# Exploring a nanobody interface with a DUF559 domain

The target is a bacterial DUF559 domain-containing protein, and the binder is a nanobody.

Target sequence: MVSAEIILWSRLKNKQLKGLKFRRQYSIGNFVVDFYCPEFKLVIELDGMTHDNSENKDIKRQEFIESFGIKCLRFTNNNIYKELDKVLEFILNTLPPRPSATPPCKGGDK

Starting nanobody: DVQLVESGGGLVQPGGSLRLSCAASESIARYPFMAWYRQGPGEQRELVAVINSRGVTFYADSVKGRFTISRDNAKNMVYLLMSNLRPEDTAVYYCNRQGYRPWGQGTQVTVSS

The site spans a target strand carrying Leu73, Arg74 and Phe75, an acidic helix with Asp58, Glu63 and Glu66, and a helical stretch with Phe90 and Thr94. Numbering is sequential along each chain, not an antibody scheme.

All structures and outcomes here are a structural model's predictions, plausible but untested. Every swap is in the binder, and each mutant is compared with the template, the best design so far.

## Phenylalanine 33 to threonine

Q: In CDR1, Phe33 rests against target Leu42, Cys72, Leu73, Phe90 and Thr94. What does threonine do here?

A: Predicted affinity is far lower, and the model cannot place the mutant reliably. Small, polar threonine probably leaves this largely hydrophobic patch unfilled.

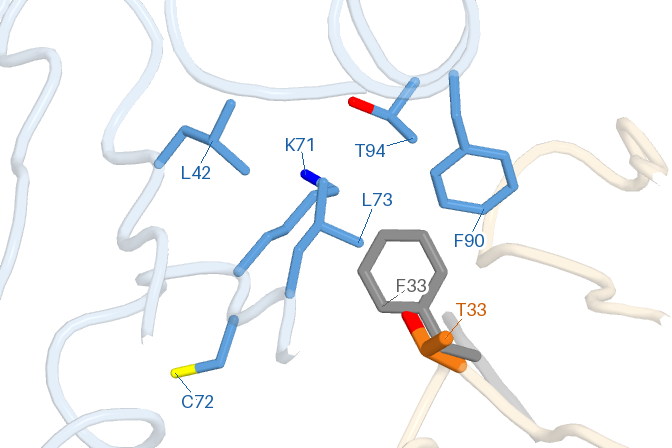
Phenylalanine 33 to threonine near Leu73 and Phe90, with the old side chain gray, the new one orange and target residues blue. These views use one predicted model apiece and draw its polar contacts as dashes; the text follows the consensus of the predictions, so the two can differ.

## Arginine 54 to phenylalanine

Q: Arg54 in CDR2 hydrogen-bonds to the target backbone at Asn93, Thr94 and Leu95. How does phenylalanine compare?

A: The swap is predicted to be harmless, and the template stays. Phe54 makes no lasting contact, suggesting those bonds add little, perhaps because water serves equally well.

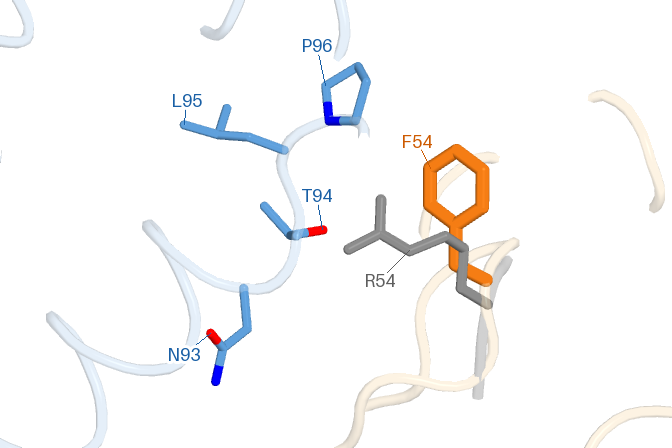
Arginine 54 to phenylalanine beside target Asn93, Thr94 and Leu95.

## Phenylalanine 33 to asparagine, arginine 54 to serine, tyrosine 59 to phenylalanine

Q: Phe33 covers the hydrophobic patch, Arg54 bonds to target backbone, and CDR2's Tyr59 grazes target Glu83. What if all three change?

A: The mutant is a much poorer predicted binder, with no dependable pose. Losing the Phe33 ring is a plausible cause, though the swaps are not separated.

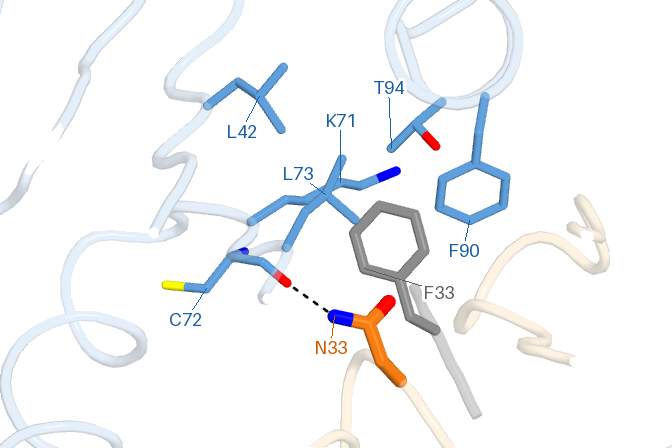
Phenylalanine 33 to asparagine near target Leu42, Leu73 and Phe90.

## Phenylalanine 33 to aspartate

Q: What happens when aspartate replaces the ring lying against target Leu73 and Phe90?

A: Binding is far less likely, by the model, which finds no convincing complex. Burying a charge among nonpolar side chains is probably costly.

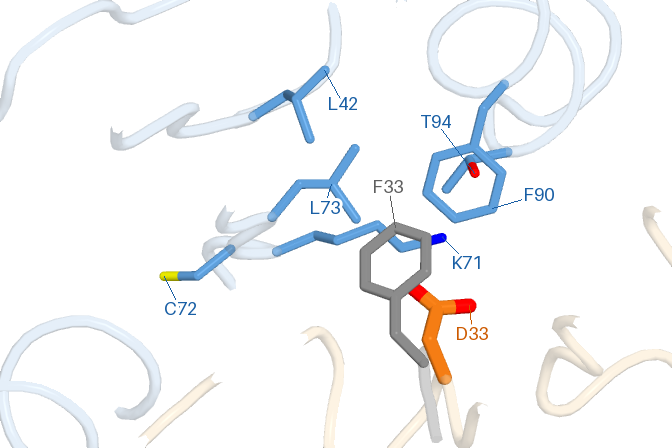
Phenylalanine 33 to aspartate near target Cys72, Leu73 and Phe90.

## Valine 56 to asparagine

Q: Val56 in CDR2 touches target Phe90 and Asn93. How does a polar amide fare?

A: Predicted affinity is higher, and this mutant becomes the template. Asn56 keeps the Asn93 contact, while binder Asn52 now meets Phe90 and binder Arg101 meets Asp58. An amide may suit this polar edge of the patch.

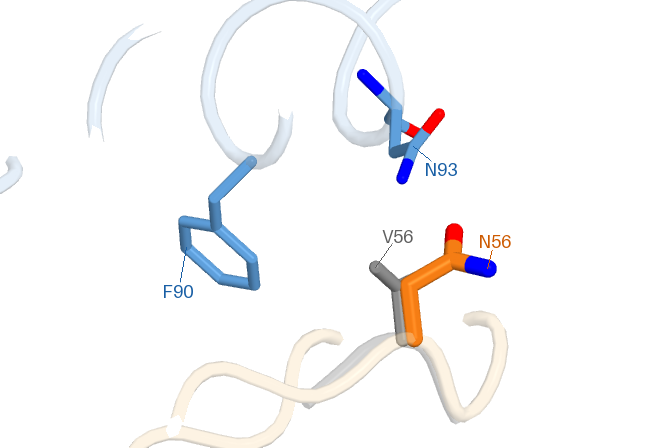
Valine 56 to asparagine beside target Phe90 and Asn93.

## Asparagine 52 to leucine, tyrosine 59 to alanine, arginine 101 to phenylalanine

Q: In CDR2, Asn52 touches target Phe90 and Tyr59 has no stable partner. CDR3's Arg101 lies against target Asp52, Glu55 and Asp58. What do three nonpolar replacements do?

A: Together they are predicted to be very harmful, and no trustworthy pose emerges. The earlier contacts do not reveal which swap is responsible.

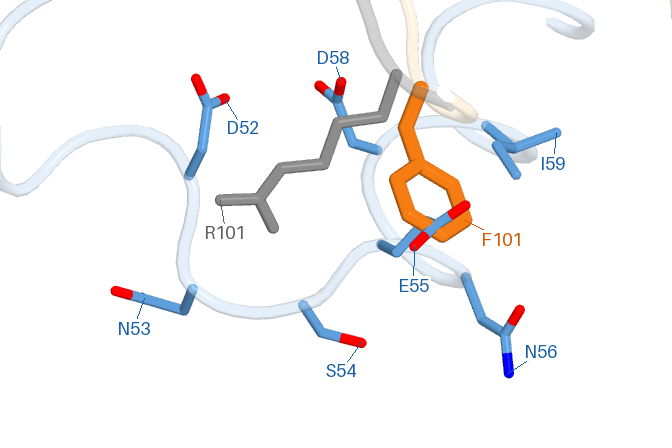
Arginine 101 to phenylalanine, overlaid on the earlier pose, near target Asp52, Glu55 and Asp58.

## Phenylalanine 33 to leucine

Q: Phe33 still sits against target Leu42, Leu73 and Phe90. How does another hydrophobic residue compare?

A: Predicted affinity falls steeply, and the placement is uncertain. Hydrophobicity alone seems insufficient; the patch may need a broad, flat ring.

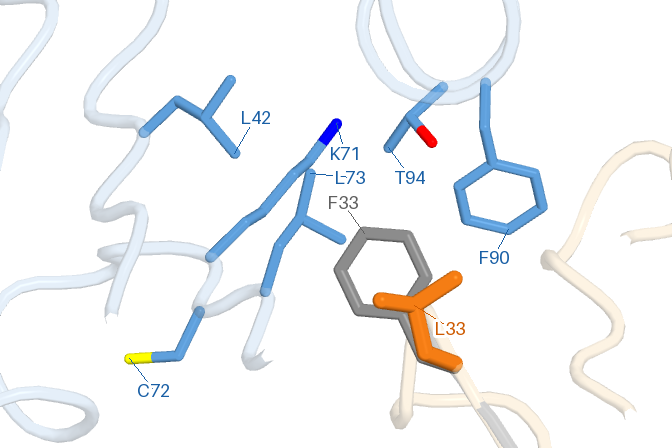
Phenylalanine 33 to leucine near target Leu42, Leu73 and Phe90.

## Proline 32 to leucine

Q: CDR1's Pro32 leans on target Lys71. What does leucine change?

A: This mutant is a poorer predicted binder. Leu32 keeps Lys71 and also reaches Thr94, so contacts do not explain the decline. Proline's rigidity may help position neighboring Phe33.

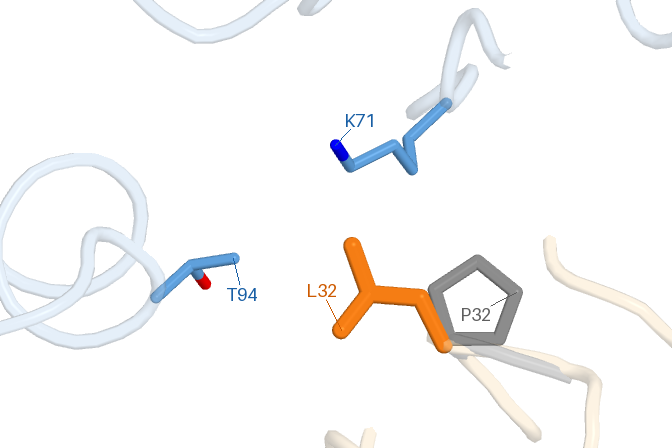
Proline 32 to leucine beside target Lys71 and Thr94.

## Glycine 99 to arginine

Q: Gly99 in CDR3 hydrogen-bonds through its backbone to target Arg74. What follows from adding a long, charged side chain?

A: The mutant is more likely to bind, by the model, and becomes the template. Arg99 gives up that bond but lies against Gln62 and Glu66, forming a salt bridge with the latter. Binder Gln98 gains a backbone bond to Gln62, and binder Tyr100 shifts from Cys72 to Asp58. Positive charge probably complements this acidic helix.

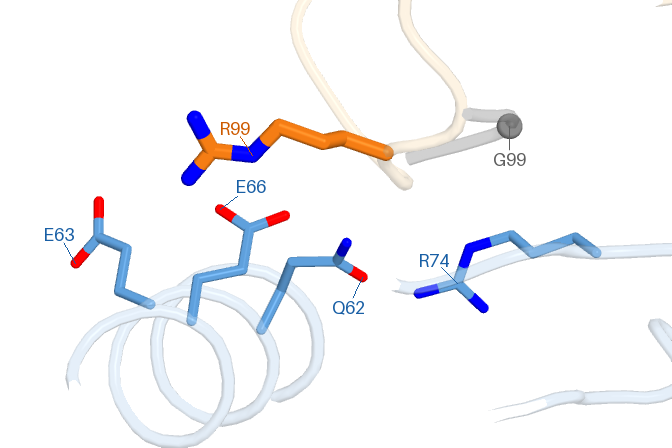
Glycine 99 to arginine, with the old binder overlaid on the new pose, near target Gln62, Glu66 and Arg74.

## Glutamine 98 to tyrosine

Q: CDR3's Gln98 rests on target Arg74 and hydrogen-bonds to its backbone, while its own backbone bonds to Gln62. How does tyrosine do?

A: Predicted affinity is much lower, with no credible pose. The bulky ring probably cannot reproduce the amide's bond to the strand.

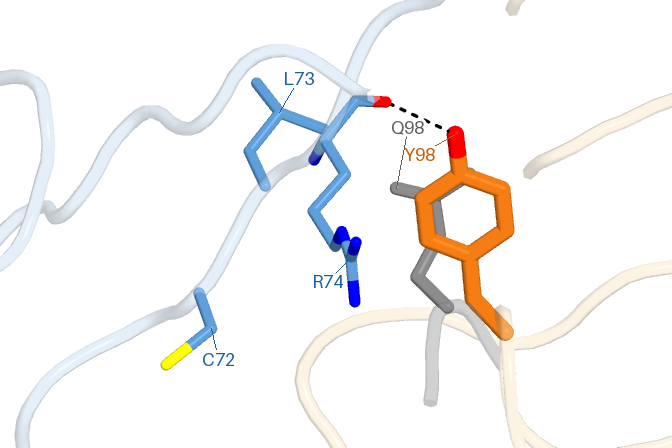
Glutamine 98 to tyrosine beside target Leu73 and Arg74.

## Glutamine 98 to valine

Q: What if compact valine replaces the amide bonded to target Arg74?

A: The swap is predicted to be very harmful. Val98 touches Leu73 and Arg74 and keeps the Gln62 bond, but cannot bond to Arg74's backbone. Binder Leu47 also leaves target Phe75. Packing apparently cannot replace that hydrogen bond.

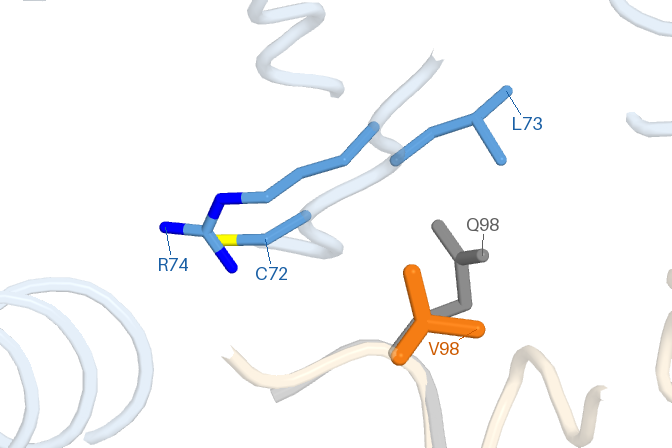
Glutamine 98 to valine beside target Leu73 and Arg74.

## Phenylalanine 33 to leucine, with Arg99 present

Q: Phe33 has the same target partners, including Leu73 and Phe90. How does leucine fare on the current template?

A: The result is a far poorer predicted binder that the model cannot position with confidence. Arg99 apparently does not compensate for the missing ring.

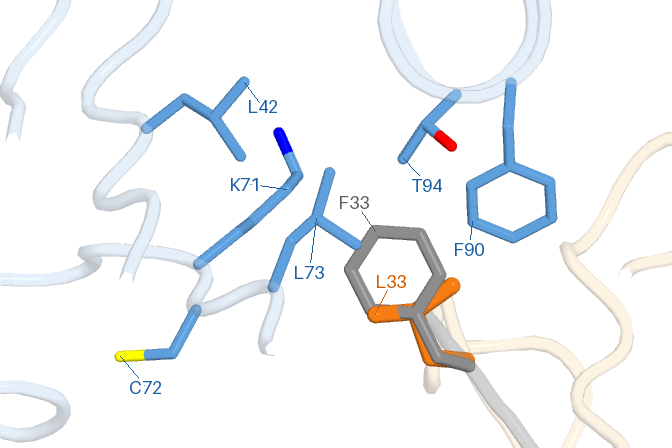
Phenylalanine 33 to leucine near target Leu73, Phe90 and Thr94.

## Alanine 29 to serine, asparagine 52 to aspartate, tyrosine 100 to arginine

Q: CDR1's Ala29 has no regular partner. Asn52 touches target Phe90 and bonds to Thr94; CDR3's Tyr100 touches Asp58 and bonds to Arg74. What is the combined effect?

A: Predicted affinity is higher, and the template takes all three swaps. Ser29 stays free, while Asp52 keeps the Thr94 bond but leaves Phe90. Arg100 forms salt bridges with target Glu45 and Asp58, despite nearby Arg61 and Arg74. Binder Arg101 also pairs with Asp58, and binder Asn56 bonds to Asn93's backbone. Charge pairing may explain the gain, but no swap is isolated.

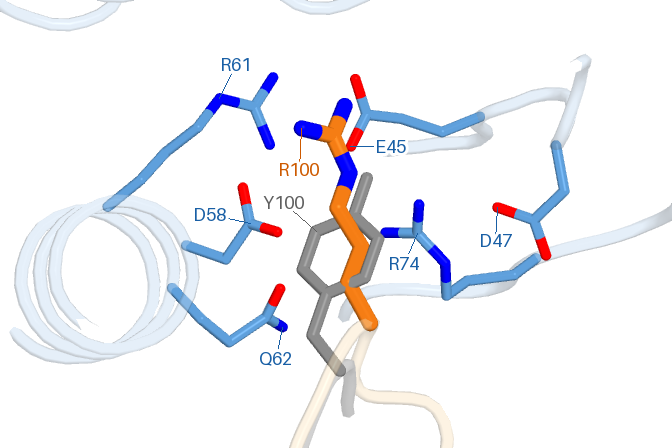
Tyrosine 100 to arginine among target Glu45, Asp58, Arg61 and Arg74.

## Aspartate 52 to tyrosine, arginine 54 to glycine, phenylalanine 58 to tryptophan

Q: Asp52 bonds to target Thr94, and Arg54 to nearby backbone. CDR2's Phe58 nestles among target Phe75, Asn79, Glu83, Lys86, Val87 and Phe90. How does this reshaped loop fare?

A: By the model, binding is much less likely, and the pose is unresolved. The larger side chains may crowd the helix, though individual effects are unknown.

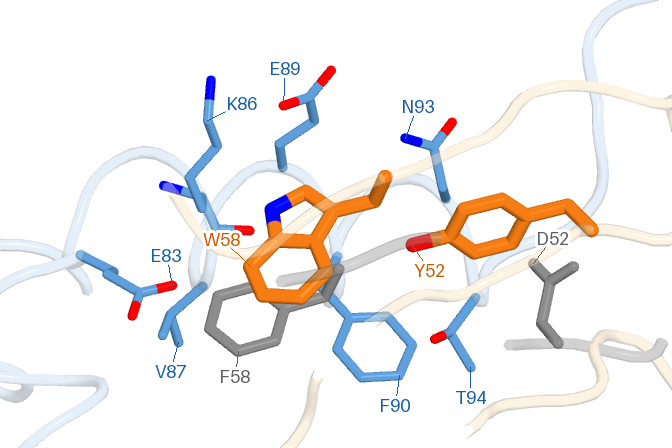
Phenylalanine 58 to tryptophan and aspartate 52 to tyrosine near target Val87, Phe90 and Thr94.

## Threonine 57 to isoleucine, phenylalanine 58 to threonine, glutamine 98 to serine

Q: CDR2's Thr57 brushes target Phe90, Phe58 lies between Phe75 and Phe90, and Gln98 bonds to Arg74. What do these swaps do together?

A: Predicted affinity drops sharply, and no reliable complex forms in the model. Shortening positions 58 and 98 could sacrifice both hydrophobic packing and the bond to the strand.

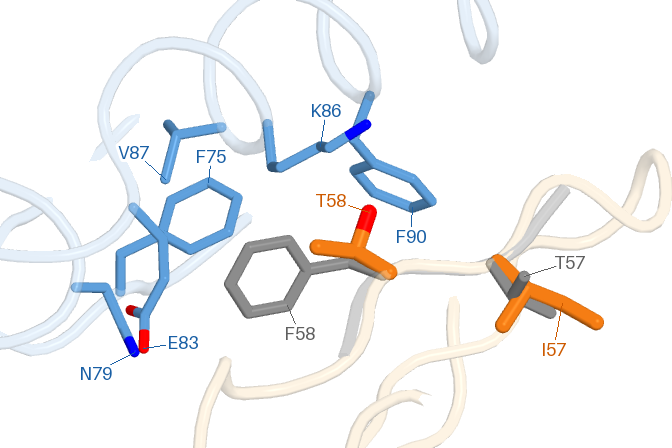
Phenylalanine 58 to threonine and threonine 57 to isoleucine, overlaid on the earlier pose, near target Phe75 and Phe90.

## Phenylalanine 58 to leucine, arginine 97 to histidine, glutamine 98 to methionine

Q: Phe58 packs around target Val87, CDR3's Arg97 pairs with Glu66, and Gln98 bonds to Arg74. How does this combination compare?

A: It is a poorer predicted binder. Leu58 keeps its hydrophobic partners but loses Asn79 and Glu83, His97 loses the salt bridge, and Met98 touches Leu73 and Arg74 without hydrogen-bonding. Any of these losses could contribute.

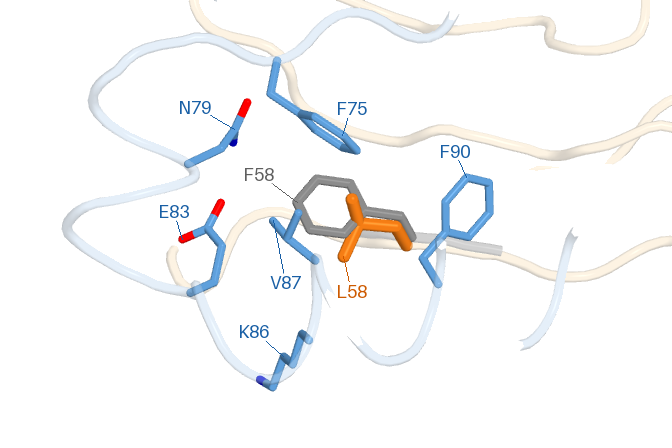
Phenylalanine 58 to leucine near target Phe75, Val87 and Phe90.

## Arginine 101 to glycine

Q: Arg101 touches target Glu55 and forms a salt bridge with Asp58. What happens without its side chain?

A: Predicted affinity is about level, so the template stands. Gly101 only skims Ile59, and binder Arg100 loses its Glu45 bridge. New contacts, from binder Pro102 to Ile59 and binder Gln98 to Gln62, may compensate.

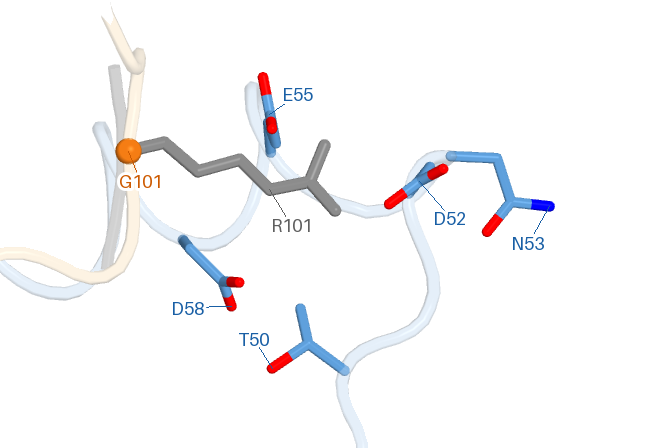
Arginine 101 to glycine near target Glu55 and Asp58.

## Phenylalanine 33 to tyrosine, arginine 54 to phenylalanine, glutamine 98 to asparagine

Q: Phe33 covers target Leu73 and Phe90, Arg54 bonds to the backbone of Asn93 and Leu95, and Gln98 to that of Arg74. What does this trio do?

A: The combination is predicted to be harmless but is not adopted. Tyr33 loses Leu42 yet keeps the other partners and bonds to Thr94. Phe54 makes only glancing contact, and Asn98 preserves the Arg74 bond. Binder Arg97 and Arg100 lose their bridges to Glu66 and Glu45. Retaining a ring and an amide probably sustains the interface.

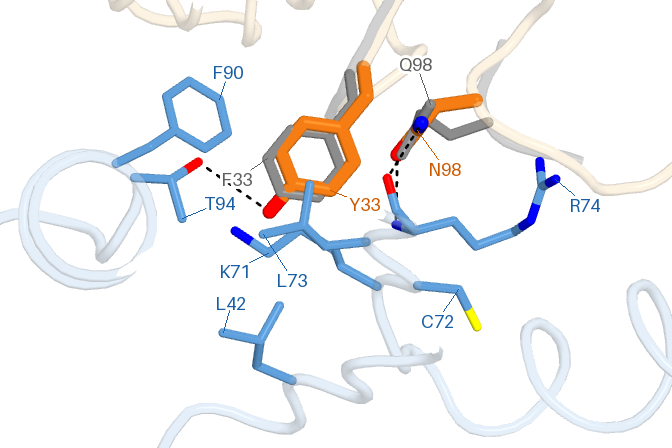
Phenylalanine 33 to tyrosine and glutamine 98 to asparagine near target Arg74, Phe90 and Thr94.

## Arginine 101 to isoleucine

Q: How does a branched hydrophobe compare with Arg101 beside target Glu55 and Asp58?

A: The mutant is about as likely to bind, by the model, and the template remains. Ile101 rests on Glu55, Asp58 and Ile59, while binder Arg100 loses its Glu45 bridge. As with glycine, positive charge here seems dispensable.

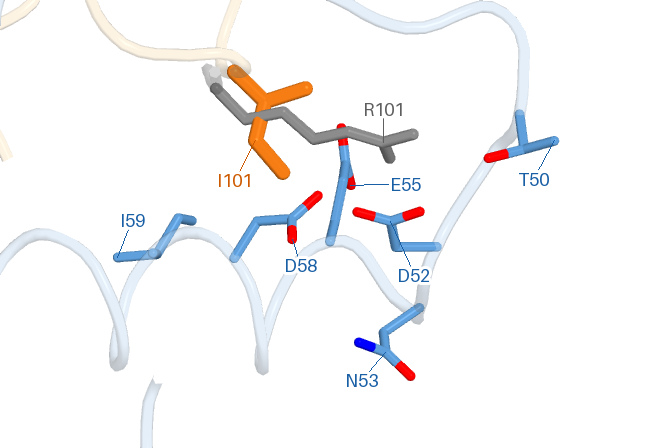
Arginine 101 to isoleucine near target Glu55, Asp58 and Ile59.

## The resulting design

The best design carries alanine 29 to serine, asparagine 52 to aspartate, valine 56 to asparagine, glycine 99 to arginine and tyrosine 100 to arginine. Its predicted affinity is far higher than the start's, and its interface is modelled with confidence.

Final sequence: DVQLVESGGGLVQPGGSLRLSCAASESISRYPFMAWYRQGPGEQRELVAVIDSRGNTFYADSVKGRFTISRDNAKNMVYLLMSNLRPEDTAVYYCNRQRRRPWGQGTQVTVSS

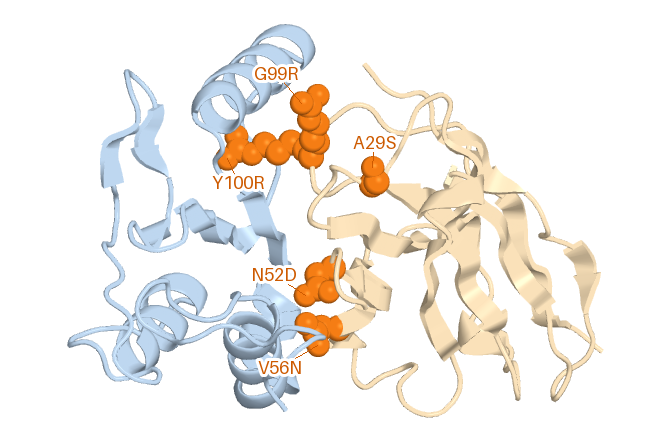
The final complex, with the target pale blue, the binder pale orange and changed side chains as orange spheres.

## What this target wants

The predictions favor an aromatic ring at binder position 33, against target Leu73 and Phe90, with proline before it. They favor an amide at 98 that bonds to target Arg74's backbone. Phe58 also appears worth keeping, although it is only changed alongside other residues.

Around this core, they favor asparagine at 56 and arginine at 99, facing target Asn93 and Glu66 respectively. Arg100 and Asp52 have support only as part of a combination. Positions 54 and 101 tolerate some very different side chains, so a modelled hydrogen bond or salt bridge need not be essential. The swaps to avoid are those that remove the ring at 33, the amide at 98 or the proline at 32.